Mutating an antibody Fv against protoporphyrinogen IX dehydrogenase

The target is protoporphyrinogen IX dehydrogenase [quinone] from Gammaproteobacteria.

Target sequence: MLVSNILIIYSSVHGQTRKICEYLEQQLEAVGNTVTASSIDDVPDLAVFDKVILGASIRNGKHNPSVYEFISHNRVMLEQKVTSFFSVNLVARKPAKNTVETNPYTKAFLEKTDWRPTLLKVVAGNIDYQGYGAMDRNIIRFIMWITKGPTDANTKIEYTDWAKVETYAQEFHAL

Starting Fv, with heavy (H:) and light (L:) chains each numbered sequentially: VH: EVQLQQSGPELEKPGASVKISCKASGYTFTNHDMNWVKQSNGKSLEWIGNINPGKGKTSYNQKFKGRATLTVDKSSSTAYMQLKSLTSEDSAVYYCARLYYGYRYFNYWGQGTTLTVSS VL: DIQMTQSPASLSASVGETVTITCRASKNIIHRLAWYQQKQGKSPQLLVYNALFLAEGVPSRFSGSGSGTQFSLKINSLQPEDFGSYYCQHYYNDTYTFGGGTKLEIK

Predicted complex (target, then binder):
Amino acid sequence: MLVSNILIIYSSVHGQTRKICEYLEQQLEAVGNTVTASSIDDVPDLAVFDKVILGASIRNGKHNPSVYEFISHNRVMLEQKVTSFFSVNLVARKPAKNTVETNPYTKAFLEKTDWRPTLLKVVAGNIDYQGYGAMDRNIIRFIMWITKGPTDANTKIEYTDWAKVETYAQEFHAL
Amino acid sequence: EVQLQQSGPELEKPGASVKISCKASGYTFTNHDMNWVKQSNGKSLEWIGNINPGKGKTSYNQKFKGRATLTVDKSSSTAYMQLKSLTSEDSAVYYCARLYYGYRYFNYWGQGTTLTVSS
Amino acid sequence: DIQMTQSPASLSASVGETVTITCRASKNIIHRLAWYQQKQGKSPQLLVYNALFLAEGVPSRFSGSGSGTQFSLKINSLQPEDFGSYYCQHYYNDTYTFGGGTKLEIK
């Protein structure tokens, strides 16, 4: 089985994207890869990596602009590597919206850049109202209210499908 | 359910033009690039071109550039392929094929349109 | 300019057998290869994308393998509905290219 030098880059707001990336790192290391995980704000030189994963969460309806700046700046090098992008968002908790084709944020990603990574995924995030700042808590509660999701201020729910994340790691390793 | 319904068989003379339609349903038409593929003698597959239905951007196989024109009508969710200056070598089955969302592969195909260019 | 060489051009096999079809690229295409099945009188259908992954609804007896320049489609325990033609396809520099096809016939 071929092993690789893998970079995982996360753009995380409340920590769930970083947690998913840490799990991917563990899964990929367990099968022999060398893995480096970094925040998008502190990305090492891409040239030394065989594969790149970019994970990004949603805040205020969009992925952080730094995601698109990173892709644009590194486009030539990314096109020469095995790559993946995954979006982390709460809409993906719904079966009707938990695929790349059905999720509005993967649609927005594909519209905003013409970069097409080797593998695209969408992963449901989590709710932890007690862990949010007051503004984010109220915004998320309102969005949940209009989408008929949980709004109780003490709500802490793990929507992330960790089996799907494990399968994602296996698929990426096989590339 | 995703469906690509193509227009019926065409019979044309050498030198003429033909326009084949592909009506899409079951998905958001502007979210997926539409492609056209020629199948000669029931076996050889050749890509003709790609159109982005939202922006109208096209790209073509060099072999067909200048002879093939891809267009869309967003209001009817219909893609068109026009082929001009027909010869007997253009006799083939033509497919529309939808790009797999986010990828570079064709996950849905129309039923095919047979073009016969009489000698 | 990437050339695809698909082999064999035709293949005869019996139900229950395992068959392998190959596709070779003239340049490294990483995993940018798909496999299509075309049954007699029908349009092509996607079987495998990114060289390795089964499309929705494709039976697990199909498998894709390879990377770089050498790729294979394997069909385990051949069934009557598997007879037809098979094509590889790649994408490079805004261009889609198909292999020459493999006709799989019942023995």

All structures and effects on binding described here are computed predictions, best read as informed guesses and not as measurements.

Step 1. H:K55S leaves predicted binding unchanged relative to the starting design, which serves as the first reference. The lysine, in CDR-H2, only grazes E111 of the target (target residues carry no prefix), and the shorter serine makes no lasting contact. Opposite charges might suggest a useful pairing, but the model shows no salt bridge, so there is probably little to lose. The mutation is not kept.

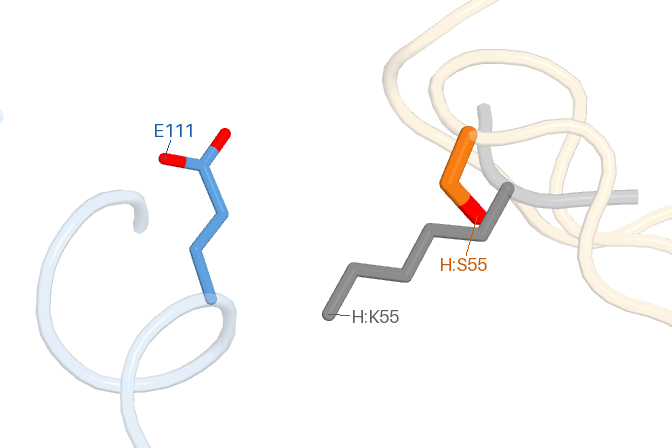
H:K55S near E111, with the old side chain in gray, the new one in orange and target residues in blue. Only one of the repeated predictions is pictured each time, with dashes for its possible hydrogen bonds; the discussion ignores those that don't recur across predictions.

Step 2. H:Y101F is predicted to bind better. In CDR-H3, the tyrosine rests against V100, E101, K107 and L110, on a helical part of the target. Phenylalanine keeps these contacts and also reaches T106. The tyrosine hydroxyl has no hydrogen bond to the target, and partly burying an unpaired polar group is costly, so a plain ring may be better suited to valine, leucine and the carbon stems of the charged side chains. This design becomes the reference.

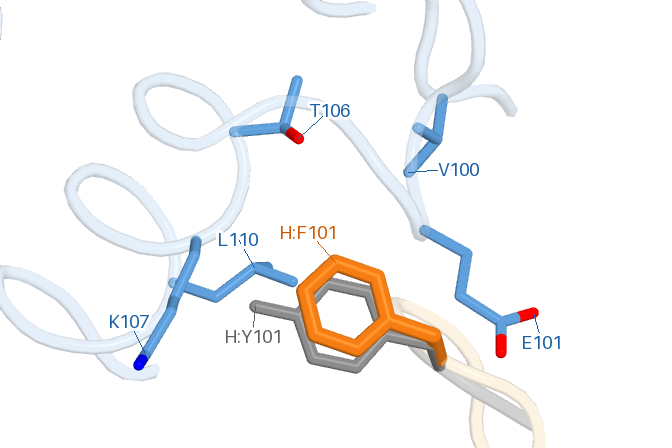
H:Y101F among V100, E101, T106, K107 and L110.

Step 3. H:Y103L + H:R104T scores below the reference. Both positions lie in CDR-H3. H:Y103 forms a hydrogen bond to the backbone of L120, in a target strand, whereas leucine has no polar side-chain group and merely brushes T118. H:R104 bonds to the backbone of D114 and leans on R116, despite their shared positive charge, while threonine makes no persistent contact. Losing these backbone bonds plausibly outweighs any relief from repulsion, although the two mutations cannot be judged separately. Both are dropped.

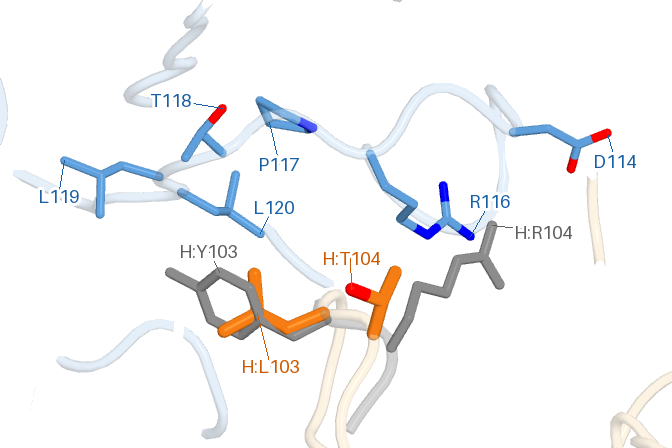
H:Y103L + H:R104T beside D114, R116, P117, T118, L119 and L120.

Step 4. For H:Y103N + L:F53R, the predicted effect is strongly negative. The model no longer places the Fv on the target with confidence, so there are no new contacts to interpret. In the reference, H:Y103 bonds to the L120 backbone and L:F53, in CDR-L2, lies against E171 and L175. Asparagine may be too short to stand in for tyrosine, and arginine, though it could in principle pair with E171, puts a charge where a hydrophobic ring meets leucine. Either or both could be responsible, and the reference stands.

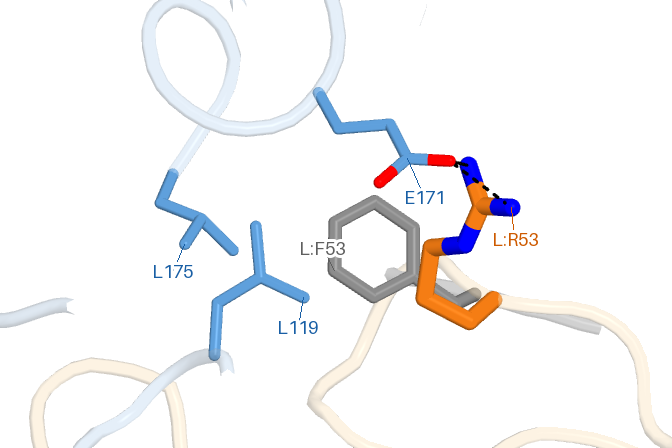
L:F53R with L119, E171 and L175.

Step 5. With H:G102Y + H:R104T, predicted binding is greatly reduced. The CDR-H3 glycine makes only glancing contact with L110, R116 and L120. Tyrosine presses against these and V100, while threonine again gives up the contacts of H:R104 with D114 and R116. Elsewhere, H:H32 in CDR-H1 loses both its hydrogen bond and its packing with E101, and H:Y103 loses its bond to L120. This suggests that the added bulk shifts the heavy chain, gaining local contact at its neighbors' expense, though the threonine may contribute too. Neither mutation is retained.

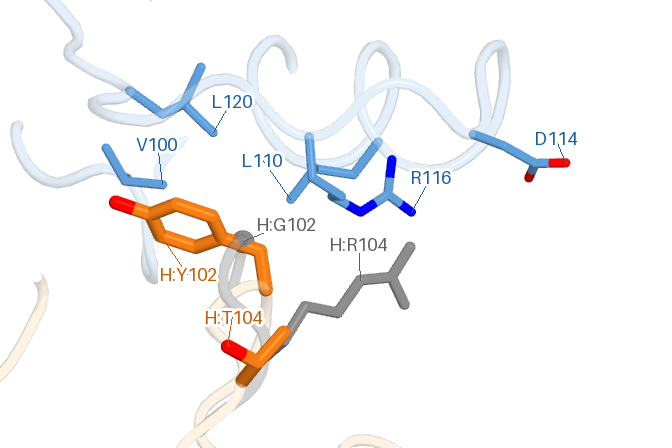
H:G102Y + H:R104T with V100, L110, D114, R116 and L120.

Step 6. L:I30L + L:L52I improves predicted binding. Position L:30, in CDR-L1, sits against Q80 and K81 both before and after. Position L:52, in CDR-L2, likewise stays against A174 and L175 at the end of the target sequence. Since the partners are the same, the contacts do not explain the gain. Leucine and isoleucine have the same size but branch at different carbons, so a subtly better fit at one or both sites is possible. The pair is carried forward with H:Y101F as the new reference.

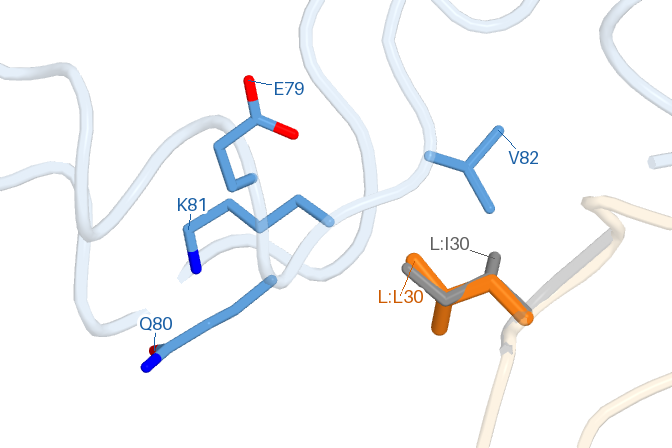
L:I30L next to E79, Q80, K81 and V82.

Step 7. H:Y27A + H:G102L is predicted to be harmful. Position H:27, in CDR-H1, has no stable contact with the target as either residue. Leucine at H:102 settles against L120, replacing the light touch of glycine on L110, R116 and L120. Meanwhile, H:N31 loses a hydrogen bond to K107 and H:H32 again comes away from E101. The resemblance to step 5 points toward the side chain at H:102, but removing the ring at H:27 could also loosen CDR-H1 from within. The pair is discarded.

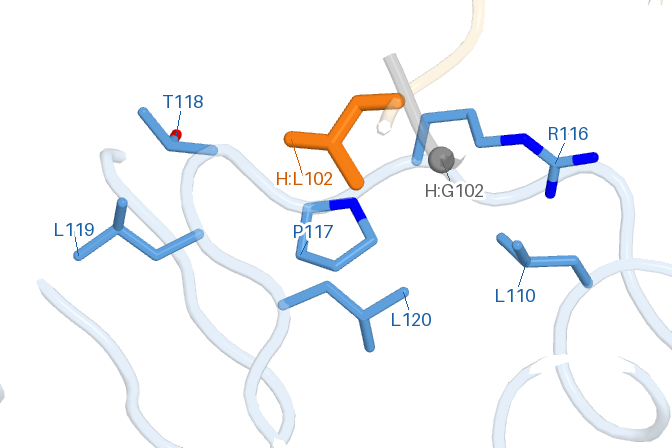
H:G102L with L110, R116, P117, T118, L119 and L120.

Step 8. H:N31D + L:H31Q scores level with the reference. In CDR-H1, aspartate stays against K107 and turns the asparagine's hydrogen bond into a salt bridge. In CDR-L1, glutamine preserves the histidine's contact with L175 and adds a hydrogen bond to that residue's backbone. Both look like gains, but polar groups must give up bonds to water in order to pair, which may cancel the benefit. The reference does not change.

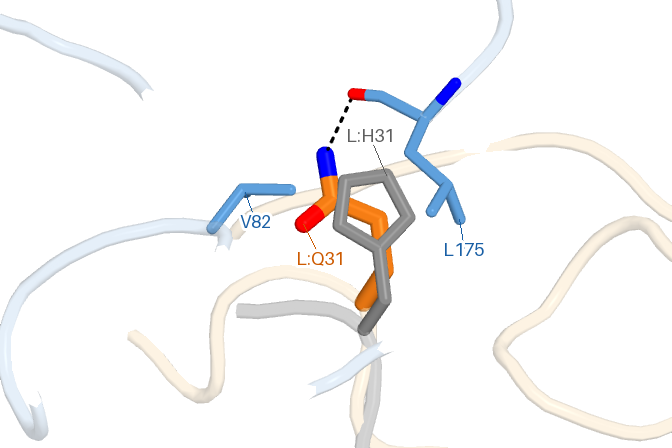
L:H31Q near V82 and L175.

Step 9. L:I52W is predicted to bind far worse. Isoleucine fits against the small hydrophobic patch formed by A174 and L175, but with tryptophan the model finds no reliable arrangement of the complex. Leucine and isoleucine are both accommodated here, so the large, rigid indole probably demands more room than the site offers. Isoleucine stays.

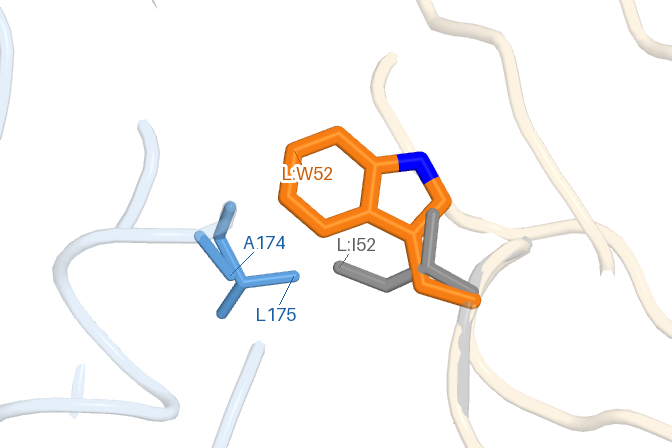
L:I52W laid onto the earlier design's pose, beside A174 and L175.

Step 10. L:H31Q on its own is predicted to be harmless but brings no gain. As in step 8, glutamine remains against L175 and adds a backbone hydrogen bond that histidine lacks. Seen in isolation, the extra bond appears to be worth little, perhaps because water satisfies the end of the target chain equally well. The histidine is kept.

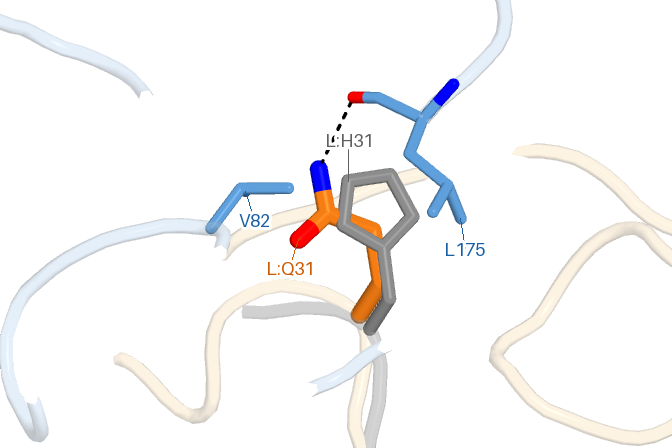
L:H31Q as a single mutation, with V82 and L175.

Step 11. Predicted binding is unchanged by H:R104Q. In the current reference, the arginine sits near the like charge of R116 and no longer shows its earlier bond to D114. Glutamine removes the repulsion and makes only faint contact with R116. The repulsion therefore seems mild, or is offset by something else the arginine provides. This hints that the partner mutations matter in steps 3 and 5, although those steps use threonine and an earlier reference. The mutation is not adopted.

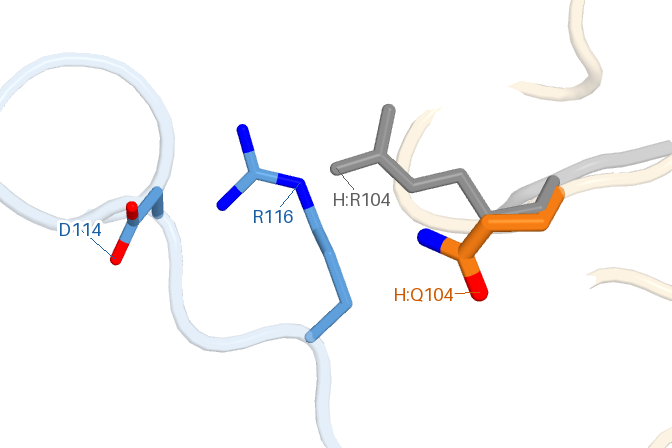
H:R104Q close to D114 and R116.

Step 12. H:N31D alone has a neutral predicted effect. Aspartate again lies against K107, with a salt bridge in place of the hydrogen bond. A charged group costs more to strip of water than an amide, which may use up the added attraction. Together with step 10, this shows that step 8 combines two neutral mutations and does not hide a gain behind a loss. Asparagine remains.

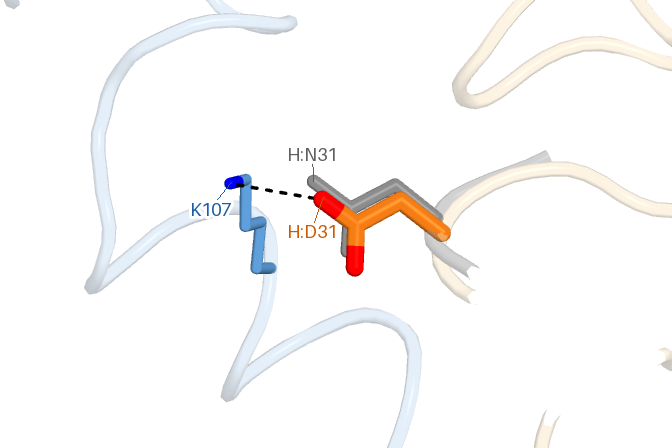
H:N31D facing K107.

Step 13. H:G102P scores far below the reference. Proline contacts V100 and L120, where glycine only skims L110, R116 and L120. Once more, H:N31 loses its bond to K107 and H:H32 its hold on E101. This time the mutation is alone, so a change at H:102 is enough to disturb CDR-H1. Tyrosine, leucine and proline differ greatly in shape, yet all coincide with the loss of the H:H32 contact, suggesting that the loop needs glycine's small size or backbone freedom. Glycine is retained.

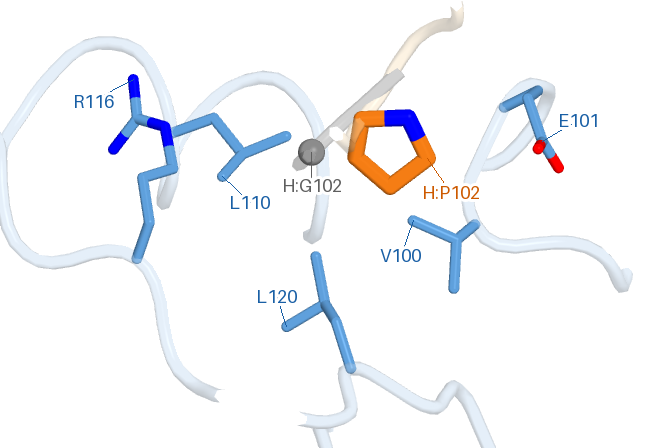
H:G102P among V100, E101, L110, R116 and L120.

Step 14. The predicted effect of H:R104N + L:L30W is negative. Asparagine, like glutamine in step 11, removes the charge near R116 and hardly reaches that residue. Tryptophan stays against Q80 and gains a hydrogen bond to its backbone, but loses the contact that leucine makes with K81. Because the similar glutamine is neutral, the tryptophan is the likelier cause, although neither mutation is tested alone. Both are set aside.

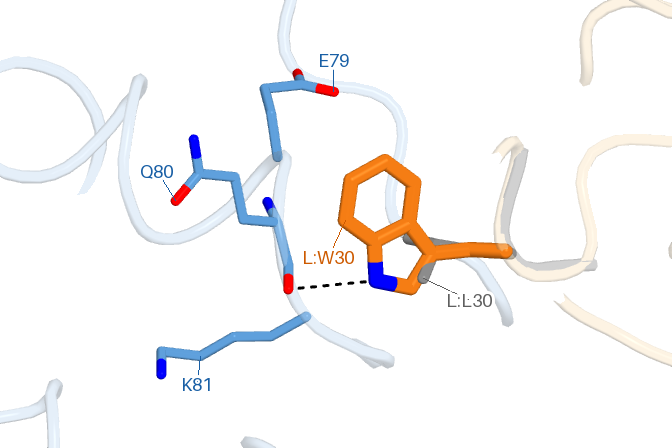
L:L30W alongside E79, Q80 and K81.

The best design overall is the reference from step 6, carrying H:Y101F + L:I30L + L:L52I. It is predicted to bind far better than the starting Fv, and its interface is modelled with confidence.

Final Fv: VH: EVQLQQSGPELEKPGASVKISCKASGYTFTNHDMNWVKQSNGKSLEWIGNINPGKGKTSYNQKFKGRATLTVDKSSSTAYMQLKSLTSEDSAVYYCARLYFGYRYFNYWGQGTTLTVSS VL: DIQMTQSPASLSASVGETVTITCRASKNILHRLAWYQQKQGKSPQLLVYNAIFLAEGVPSRFSGSGSGTQFSLKINSLQPEDFGSYYCQHYYNDTYTFGGGTKLEIK

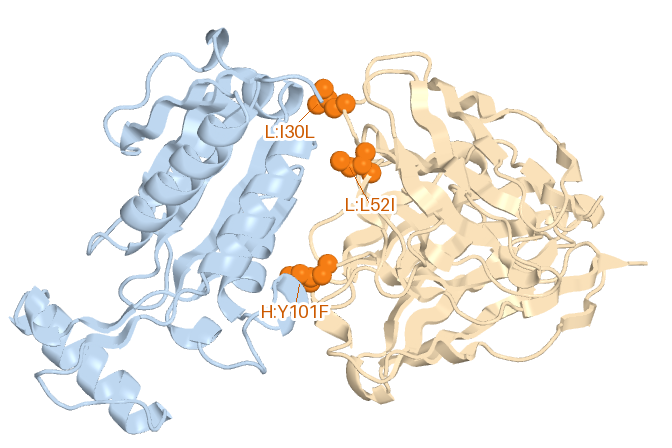
The whole final complex, with the target in pale blue, the binder in pale orange and side chains that differ from the start as orange spheres.

On the heavy chain, the predictions favor a nonpolar aromatic ring at H:101, set against V100, E101, K107 and L110, followed by glycine at H:102 and a tyrosine at H:103 that reaches the L120 backbone. Polar partners surround this center: H:H32 and H:R98 hold E101 through a hydrogen bond and a salt bridge, and either asparagine or aspartate at H:31 meets K107. Position H:55 tolerates serine, and H:104 tolerates glutamine.

On the light chain, they favor medium-sized aliphatic residues, with leucine at L:30 against Q80 and K81 and isoleucine at L:52 against A174 and L175. L:F53 covers E171 and L175, and either histidine or glutamine serves at L:31. The salt bridge from L:R32 to E79 and the hydrogen bond from L:N50 to the T118 backbone are present at both start and finish, though neither residue is varied.

The predictions argue against replacing H:G102 or putting tryptophan at L:52. Less firmly, since the evidence comes from paired mutations, they also disfavor tryptophan at L:30 and the loss of the rings at H:103 and L:53. An extra hydrogen bond or salt bridge does not by itself improve predicted binding here, and the modelled gains come from small refinements of hydrophobic side chains that already touch the target.